# Substitutions in a minibinder against tRNA (guanine-N(7)-)-methyltransferase

The target was tRNA (guanine-N(7)-)-methyltransferase from Gammaproteobacteria.

Target sequence: MTINNEERIKSFVARKGRLTKSQAVGLNQLDRFSFNADHIDLENKSVYLEVGFGMGDGLIEMAKLFPDVLFIGAEVYPCGVGHLIDRCIKENISNILIFHDDVYKLLPQLHRSSLSQIQIFFPDPWHKRKHQKRRLINKSFLDHVIPLLISGGRVHVVTDWADYDKSLNTLFKSVNILKRISYSRPFYRSKTKYEKRGLGLGHKIFEHIYVKI

Starting binder: MDELLKKLEELFEEYEDPELKQDFFKFLRERGLDPLKVESPEKIPDEYREELEEFIEEERRRRRRR

Structure prediction before any mutation:
């Protein structure tokens, strides 16, 4: 097998769900929020990247709590992008930029040592064994993102799948430059509706926070 | 500190008030603690136990008066 076969395996499904009217209006405003490497000075900012922000409600809450942090959100799901933009306009959020494509197209556009944190909340678990190669968080992903982190920068991953948690534990043990510093939900991350519902059903949430030494 | 942090979490869940979390982050910043770096409850120094208890009590009183 060649590198070309591996490069064609995507960690996401291209969803084309029906847009609500507000999501479509939001998506039409994408240019106002689009990340543009040519026009962004990141050197004097604390910058957070969220990969796969979904509908973006959690990202909005963080942006409100930390107006001095610049957030970059990468999401392929048009409904989520449209929803996030609509909320940003209505709530006057100005510290979020959006990359509406595969995050692997964003990563080369980011400068080395420019990110304070990379966060991935509830990535698709691809729980069937034959599909686990599609998991976002693997050695290749970490090889791409670790150089983008500042010294002391963080990786924050959350999953509700025990098998994925086990894979993450094995993976991160093999990466000496990242040290795990927490197993608990930090104050800045609120529980989502799905998270609360799962906890009520006895599901576990696996919180992973690592610091780049 | 475990019981105090449990009370704090209960306060957050009981009221679901965005301003409460902002007030808590202000409490942390006033004491030189970065809310983004206090990644677990154990990172709040023990010397702030009484102040944290007072914060929780005061925020409960404020919410009950609304």
């Amino acid at each position: 097998m060649t590198i070309n076969n591996e490069e064609r395996i995507k960690s996401f499904v291209a969803r084309k769900g029906r847009l609500t009217k507000s999501q479509a209006v939001g998506l039409n405003q994408l240019d106002r929020f689009s990340f543009n490497a040519d026009h962004i000075d990141l050197e004097n900012k604390s910058v957070y990247l969220e990969v796969g922000f979904g509908m973006g409600d959690g990202l909005i809450e963080m942006a409100k709590l930390f107006p001095d942090v610049l957030f970059i959100g990468a999401e392929v799901y048009p409904c989520g992008v449209g929803h996030l933009i609509d909320r940003c306009i209505k709530e006057n959020i100005s510290n979020i930029l959006i990359f509406h494509d595969d995050v692997y197209k964003l990563l080369p556009q980011l400068h080395r040592s420019s990110l304070s944190q990379i966060q991935i909340f509830f990535p698709d678990p691809w729980h069937k064994r034959k599909h686990q190669k599609r998991r976002l968080i693997n050695k290749s992903f970490l090889d791409h993102v670790i150089p983008l982190l500042i010294s002391g920068g963080r990786v924050h991953v959350v999953t509700d799948w025990a098998d994925y948690d086990k894979s993450l534990n094995t993976l991160f043990k093999s990466v000496n430059i990242l040290k795990r510093i927490s197993y608990s939900r930090p104050f800045y991350r609120s529980k989502t509706k799905y998270e609360k519902r799962g906890l009520g059903l006895g599901h576990k949430i696996f919180e992973h926070i690592y610091v780049k030494i | 500190m475990d019981e105090l942090l449990k009370k704090l979490e209960e306060l957050f869940e009981e009221y679901e008030d965005p301003e409460l979390k902002q007030d808590f982050f202000k409490f942390l910043r006033e004491r030189g603690l970065d809310p983004l770096k206090v990644e677990s409850p154990e990172k709040i120094p023990d010397e702030y136990r009484e102040e944290l208890e007072e914060f929780i009590e005061e925020e409960r009183r404020r919410r009950r008066r609304r």

All structures and outcomes here were computed predictions, and none was measured in the laboratory.

## 1. Leu5Ser + Glu39Asp

In the starting binder, the initial template, Leu5 in the first helix made no lasting target contact. Loop residue Glu39 formed a salt bridge with target Arg154 and touched Ile181 and Ser182.

The mutant ranked higher and became the template. Ser5 remained uninvolved, while Asp39 kept the bridge, shifted onto target Pro186 and Tyr188, and made a backbone-to-backbone hydrogen bond with Phe187. The shorter acid may have drawn the loop closer, although neither substitution was tested alone.

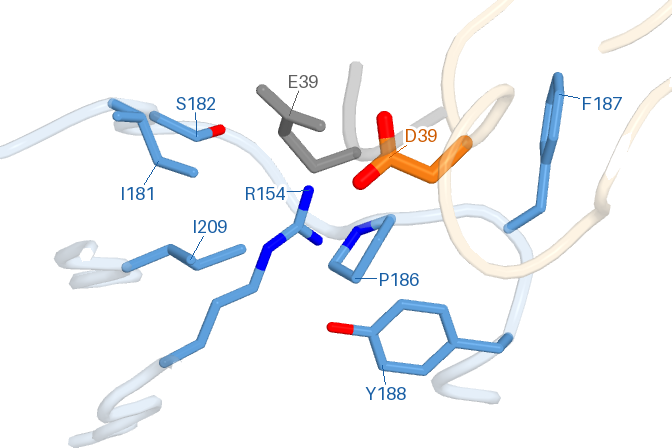
Glu39Asp near target Arg154, Pro186, Phe187 and Tyr188, with the old side chain gray, the new one orange and target residues blue. Here and below, any dashes link polar atoms that lie close in one sampled model; only those that persist from model to model count as bonds in the text.

## 2. Lys21Ile

Lys21, in the binder's second helix, lay against target Leu65 and hydrogen-bonded to Ser190 and the Phe187 backbone, despite the like charge of nearby Arg185.

This mutant scored below the template and was dropped. Ile21 kept only the Leu65 contact, suggesting that lysine's hydrogen bonds outweighed any repulsion.

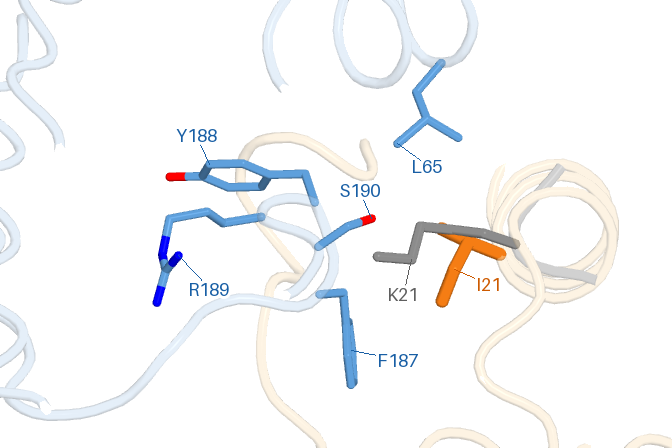
Lys21Ile beside target Leu65, Phe187 and Ser190.

## 3. Phe25Met + Asp39Arg

Phe25, in the second helix, nestled among target Leu65, Phe66, Phe187 and Tyr188, while Asp39 paired with target Arg154.

The combination was predicted to bind far worse and was rejected. Met25 lost Tyr188, Arg39 set a positive charge beside Arg154, and binder Leu8, Pro41 and Ile44 all left target Phe187. Repulsion and poorer packing were both plausible causes.

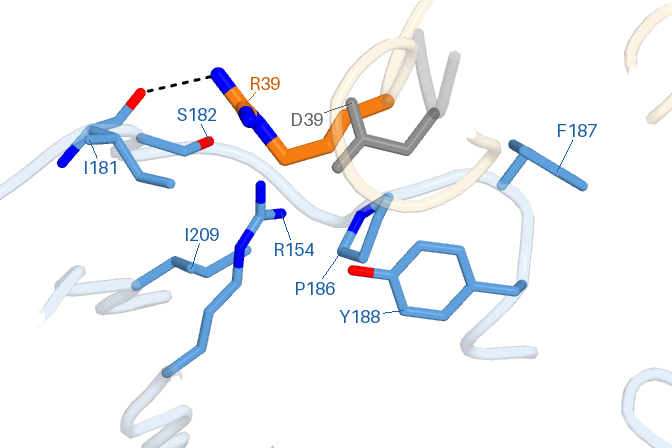
Asp39Arg near target Arg154, Ile181 and Pro186.

## 4. Phe24Ile

Phe24, also in the second helix, rested against target Phe187.

Isoleucine ranked much lower, so the template stood. Ile24 made no consistent target contact, and binder Leu36 lost target Phe66, although new contacts appeared elsewhere. The shorter, branched side chain probably could not replace the packing between aromatic rings.

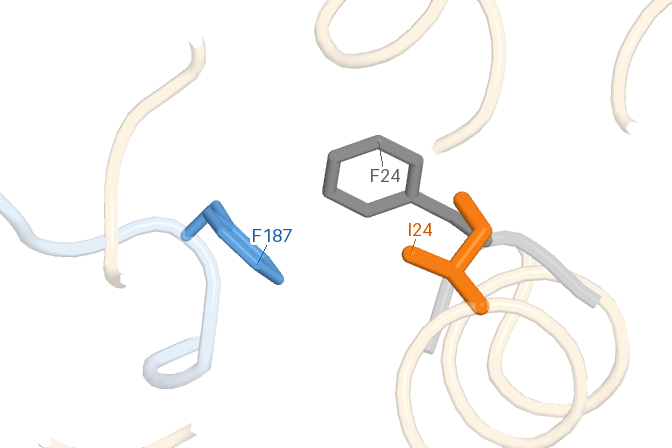
Phe24Ile next to target Phe187.

## 5. Glu16Asp

Glu16, in the loop between the binder's first two helices, formed a salt bridge with target Lys196.

The mutant was expected to be a stronger binder and became the template. Asp16 made the same bridge, so the contacts did not explain the gain.

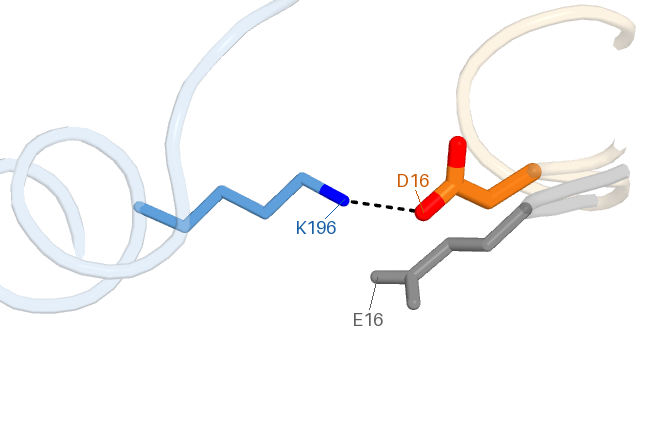
Glu16Asp beside target Lys196.

## 6. Leu36Met

Binder loop residue Leu36 touched target Tyr48, Phe66 and Tyr188, and its backbone hydrogen-bonded to Arg154.

The substitution was predicted to be harmless but no improvement, and was not kept. Met36 preserved these contacts, suggesting that the aromatic patch accepted either similarly sized hydrophobic side chain.

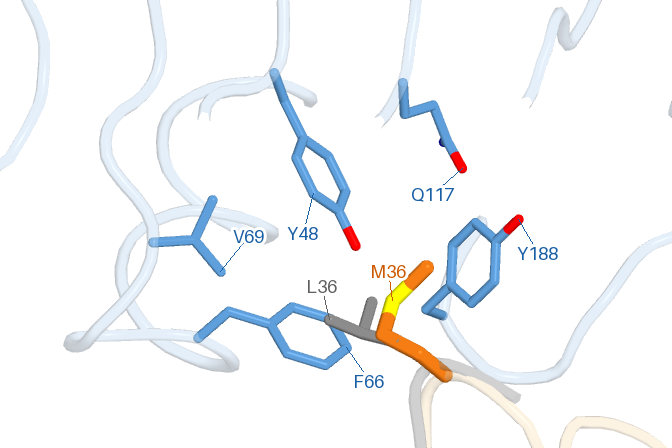
Leu36Met among target Tyr48, Phe66 and Tyr188.

## 7. Asp39Ser

The template's Asp39 bridged to target Arg154, contacted Pro186 and Tyr188, and bonded to Phe187 through the backbone.

Serine scored far below it and was discarded. Ser39 merely grazed target Arg185, Pro186 and Phe187, with both polar links gone. This single substitution suggested that the negative charge helped anchor the binder's loop.

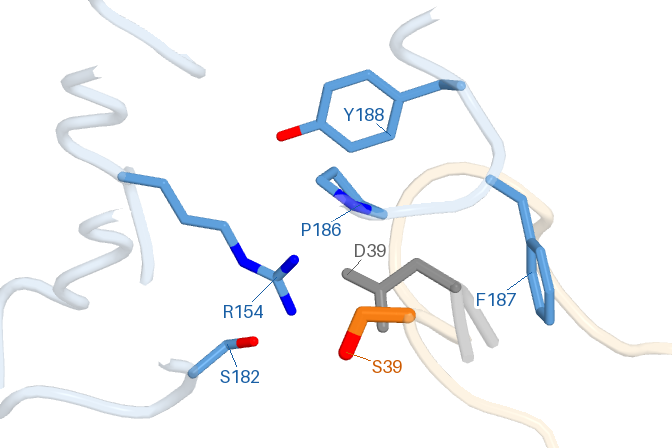
Asp39Ser near target Arg154, Pro186 and Phe187.

## 8. Pro35Ile

Pro35, in the same binder loop, sat against target Phe66.

The mutant ranked far lower and was abandoned. It could not be placed reliably on the target, so its contacts were unknown. Proline restricts the backbone and may have held this loop in shape.

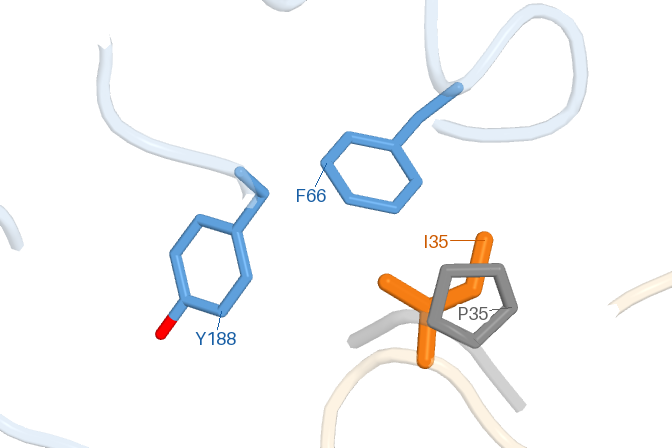
Pro35Ile near target Phe66 and Tyr188.

## 9. Pro18Phe

Pro18, early in the binder's second helix, had no persistent contact with the target.

Phenylalanine was predicted to be helpful, and this mutant became the template. Phe18 lay across target Glu61, Lys64 and Leu65, while binder Asp16 traded Lys196 for a salt bridge with Arg185 and a hydrogen bond to the Lys191 backbone. Covering more of the target helix probably helped, since the nonpolar stems of glutamate and lysine can support a ring.

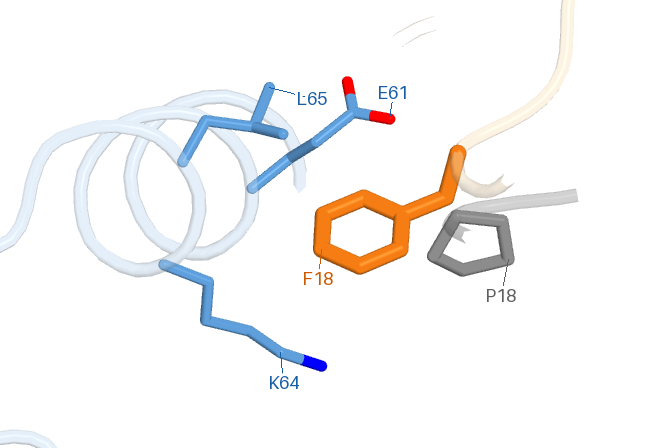
Pro18Phe beside target Glu61, Lys64 and Leu65.

## 10. Ser40Thr

Binder loop residue Ser40 only brushed target Phe187.

The mutant ranked about level with the template, which was retained. Thr40 was equally peripheral, so its extra methyl group apparently added little. A new salt bridge between binder Lys21 and target Glu61 brought no evident benefit.

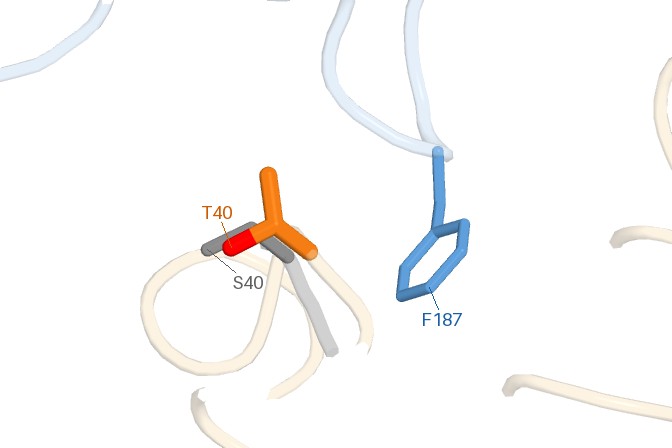
Ser40Thr near target Phe187.

## 11. Pro41Ala

Pro41, next along the binder loop, pressed against target Phe187.

Alanine was predicted to bind worse and was not adopted. Ala41 scarcely reached Phe187, and binder Asp39 lost its backbone hydrogen bond and its contact with target Tyr188. Proline likely both supplied packing and positioned the loop.

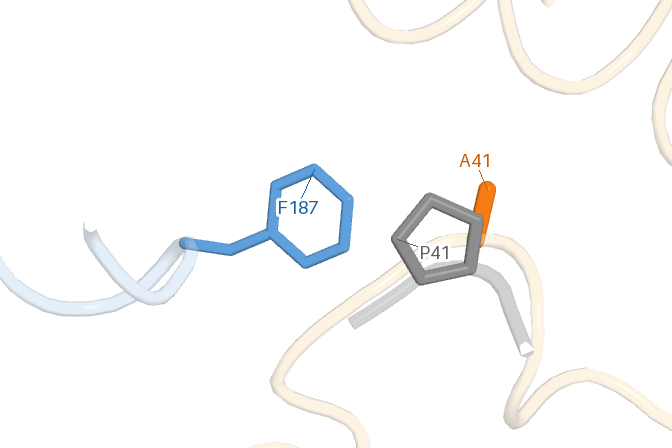
Pro41Ala next to target Phe187.

## 12. Glu47Lys

Glu47 occupied a binder loop and had no regular partner on the target.

Reversing its charge left the ranking essentially unchanged, and glutamate stayed. Lys47 found no partner either, and was presumably too distant to matter.

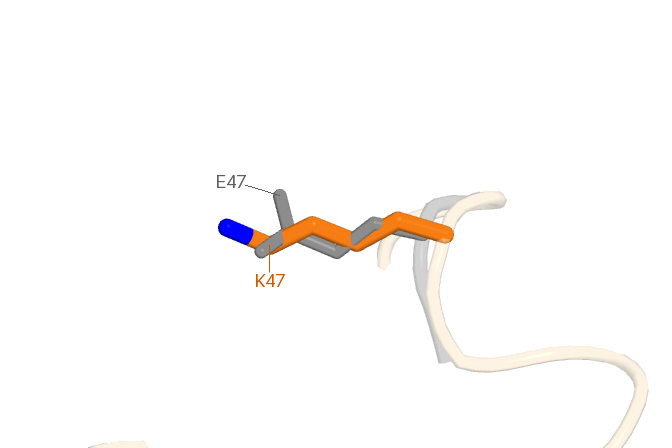
Glu47Lys, with no target residue close enough to be drawn.

## 13. Pro35Phe

The template's Pro35 leaned on target Phe66.

This mutant was expected to be a much weaker binder and was rejected. Phe35 reached target Tyr48, Phe66, Val69 and Tyr188, but binder Leu36 lost Phe66, and Asp16 lost its links to target Arg185 and Lys191. As with isoleucine, replacing the compact, rigid proline may have disturbed the loop, a cost that wider contact did not repay.

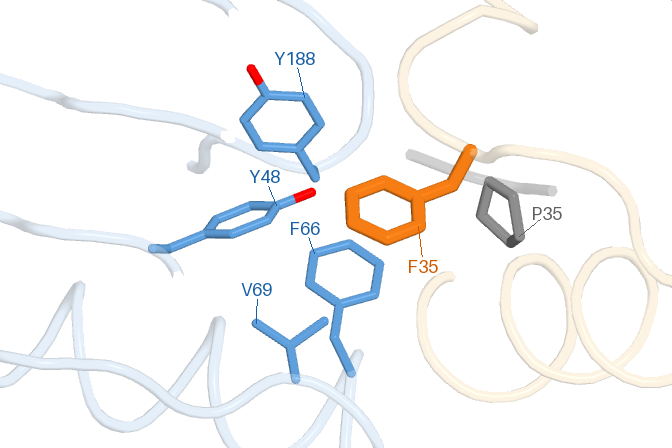
Pro35Phe among target Tyr48, Phe66, Val69 and Tyr188.

## 14. Phe18Leu + Pro41Leu

Binder Phe18 covered target Glu61, Lys64 and Leu65, and Pro41 met target Phe187.

The pair scored far below the template and was dropped. Both leucines kept those partners, but binder Leu8 left target Phe187 and Asp39 lost its backbone hydrogen bond. That bond had also vanished with Pro41Ala, hinting again at loop geometry, though Phe18Leu could have contributed.

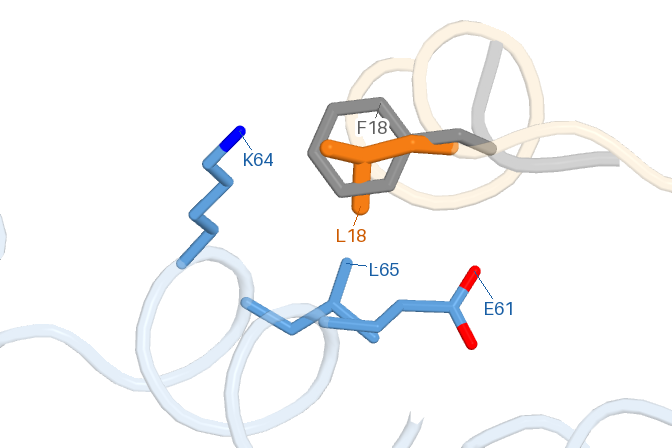
Phe18Leu beside target Glu61, Lys64 and Leu65.

## 15. Phe18Tyr

The binder's Phe18 ring rested on the target helix at Glu61, Lys64 and Leu65.

Tyrosine was predicted to bind about as well, and the template was unchanged. Tyr18 touched the same residues, suggesting that this partly polar surface tolerated a hydroxyl without rewarding it.

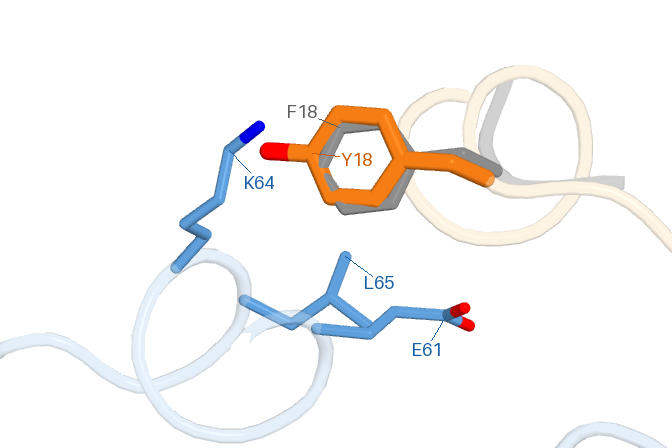
Phe18Tyr beside target Glu61, Lys64 and Leu65.

## 16. Leu8Ile + Ser40Thr

Leu8, in the binder's first helix, contacted target Phe187, which Ser40 only skimmed.

Together the substitutions were predicted to be harmless, but offered no gain and were left out. Ile8 still met Phe187, and Thr40 lightly touched target Ser184 and Phe187. Both conservative exchanges seemed to preserve the fit.

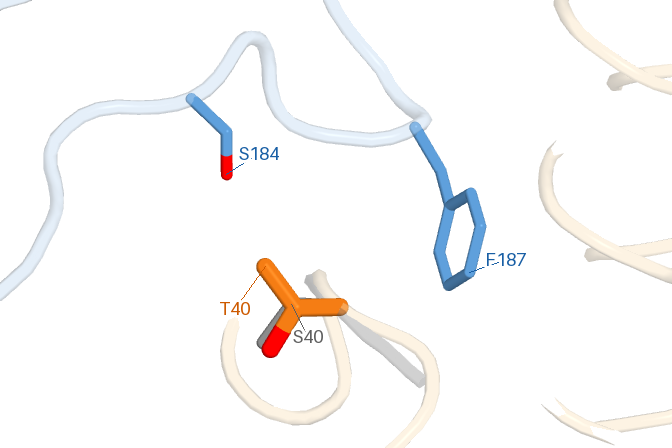
Ser40Thr near target Ser184 and Phe187.

## 17. Phe24Trp

The template's Phe24 lay against the ring of target Phe187.

Tryptophan ranked much lower and was discarded. Trp24 kept that contact, but binder Phe25 lost target Phe187 and binder Pro35 lost target Phe66. The larger ring probably displaced its neighbors. Together with Phe24Ile, this pointed to a narrow tolerance for size and shape.

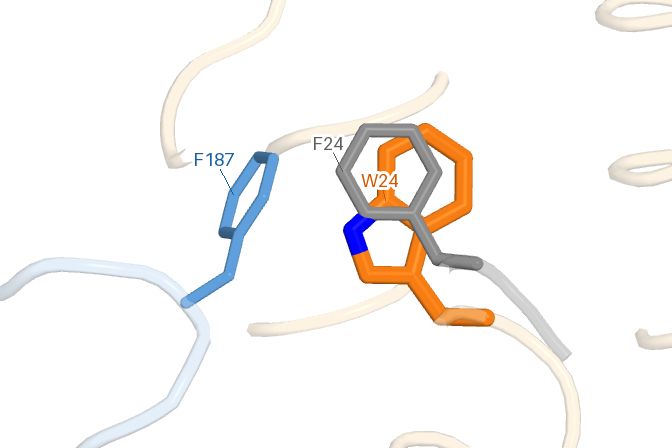
Phe24Trp next to target Phe187.

## 18. Glu13Asp

Glu13, in the binder's first helix, formed salt bridges with target Arg185 and Lys191.

The mutant scored on a par with the template and was not carried forward. Asp13 kept both bridges, presumably because the long, flexible target side chains could adjust to a shorter acid.

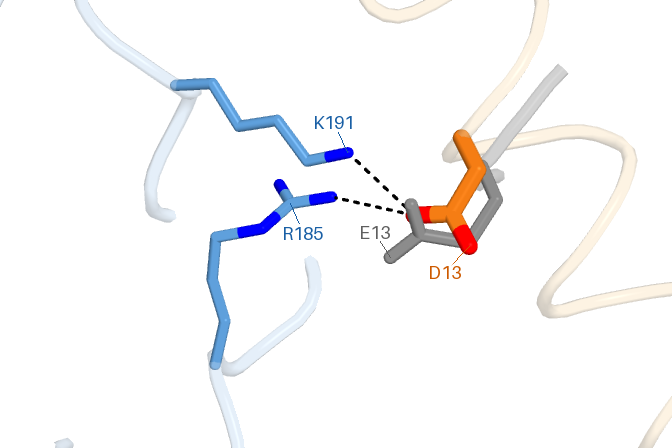
Glu13Asp near target Arg185 and Lys191.

## The best design

The best design was mutant 9, carrying Leu5Ser + Glu16Asp + Pro18Phe + Glu39Asp. It ranked far above the starting binder, with a confidently predicted interface.

Final binder: MDELSKKLEELFEEYDDFELKQDFFKFLRERGLDPLKVDSPEKIPDEYREELEEFIEEERRRRRRR

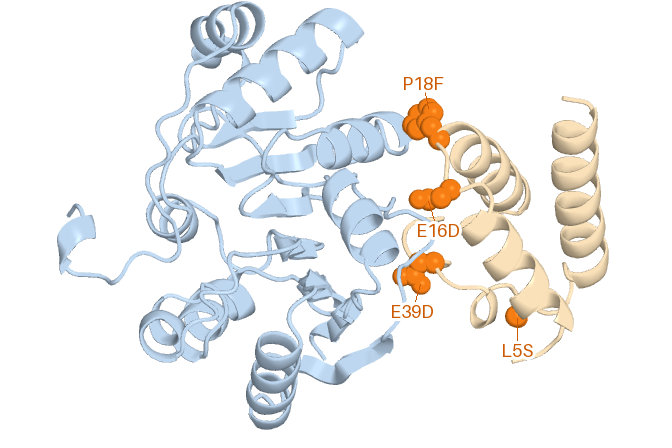
The whole final complex, with the target pale blue, the binder pale orange and side chains that differ from the start as orange spheres.

## What the predictions favored

The predictions favored a close hydrophobic fit around target Phe187, supplied by binder Leu8, Phe12, Phe24, Phe25 and Pro41. Phe25, Pro35 and Leu36 extended it onto target Phe66 and its neighbors. Position 24 preferred phenylalanine, position 36 accepted leucine or methionine, and position 18 suited phenylalanine or tyrosine against the target helix around Leu65.

Around this core, they favored an acid at binder position 39 facing target Arg154, with aspartate in the best design. Either acid served at position 13 near target Arg185 and Lys191, aspartate was preferred at 16, and the hydrogen-bonding Lys21 outranked isoleucine.

The changes to avoid were replacing binder Pro35 or Pro41, resizing Phe24, and removing the negative charge at 39. Extra contacts did not ensure better predicted binding when existing ones were disturbed.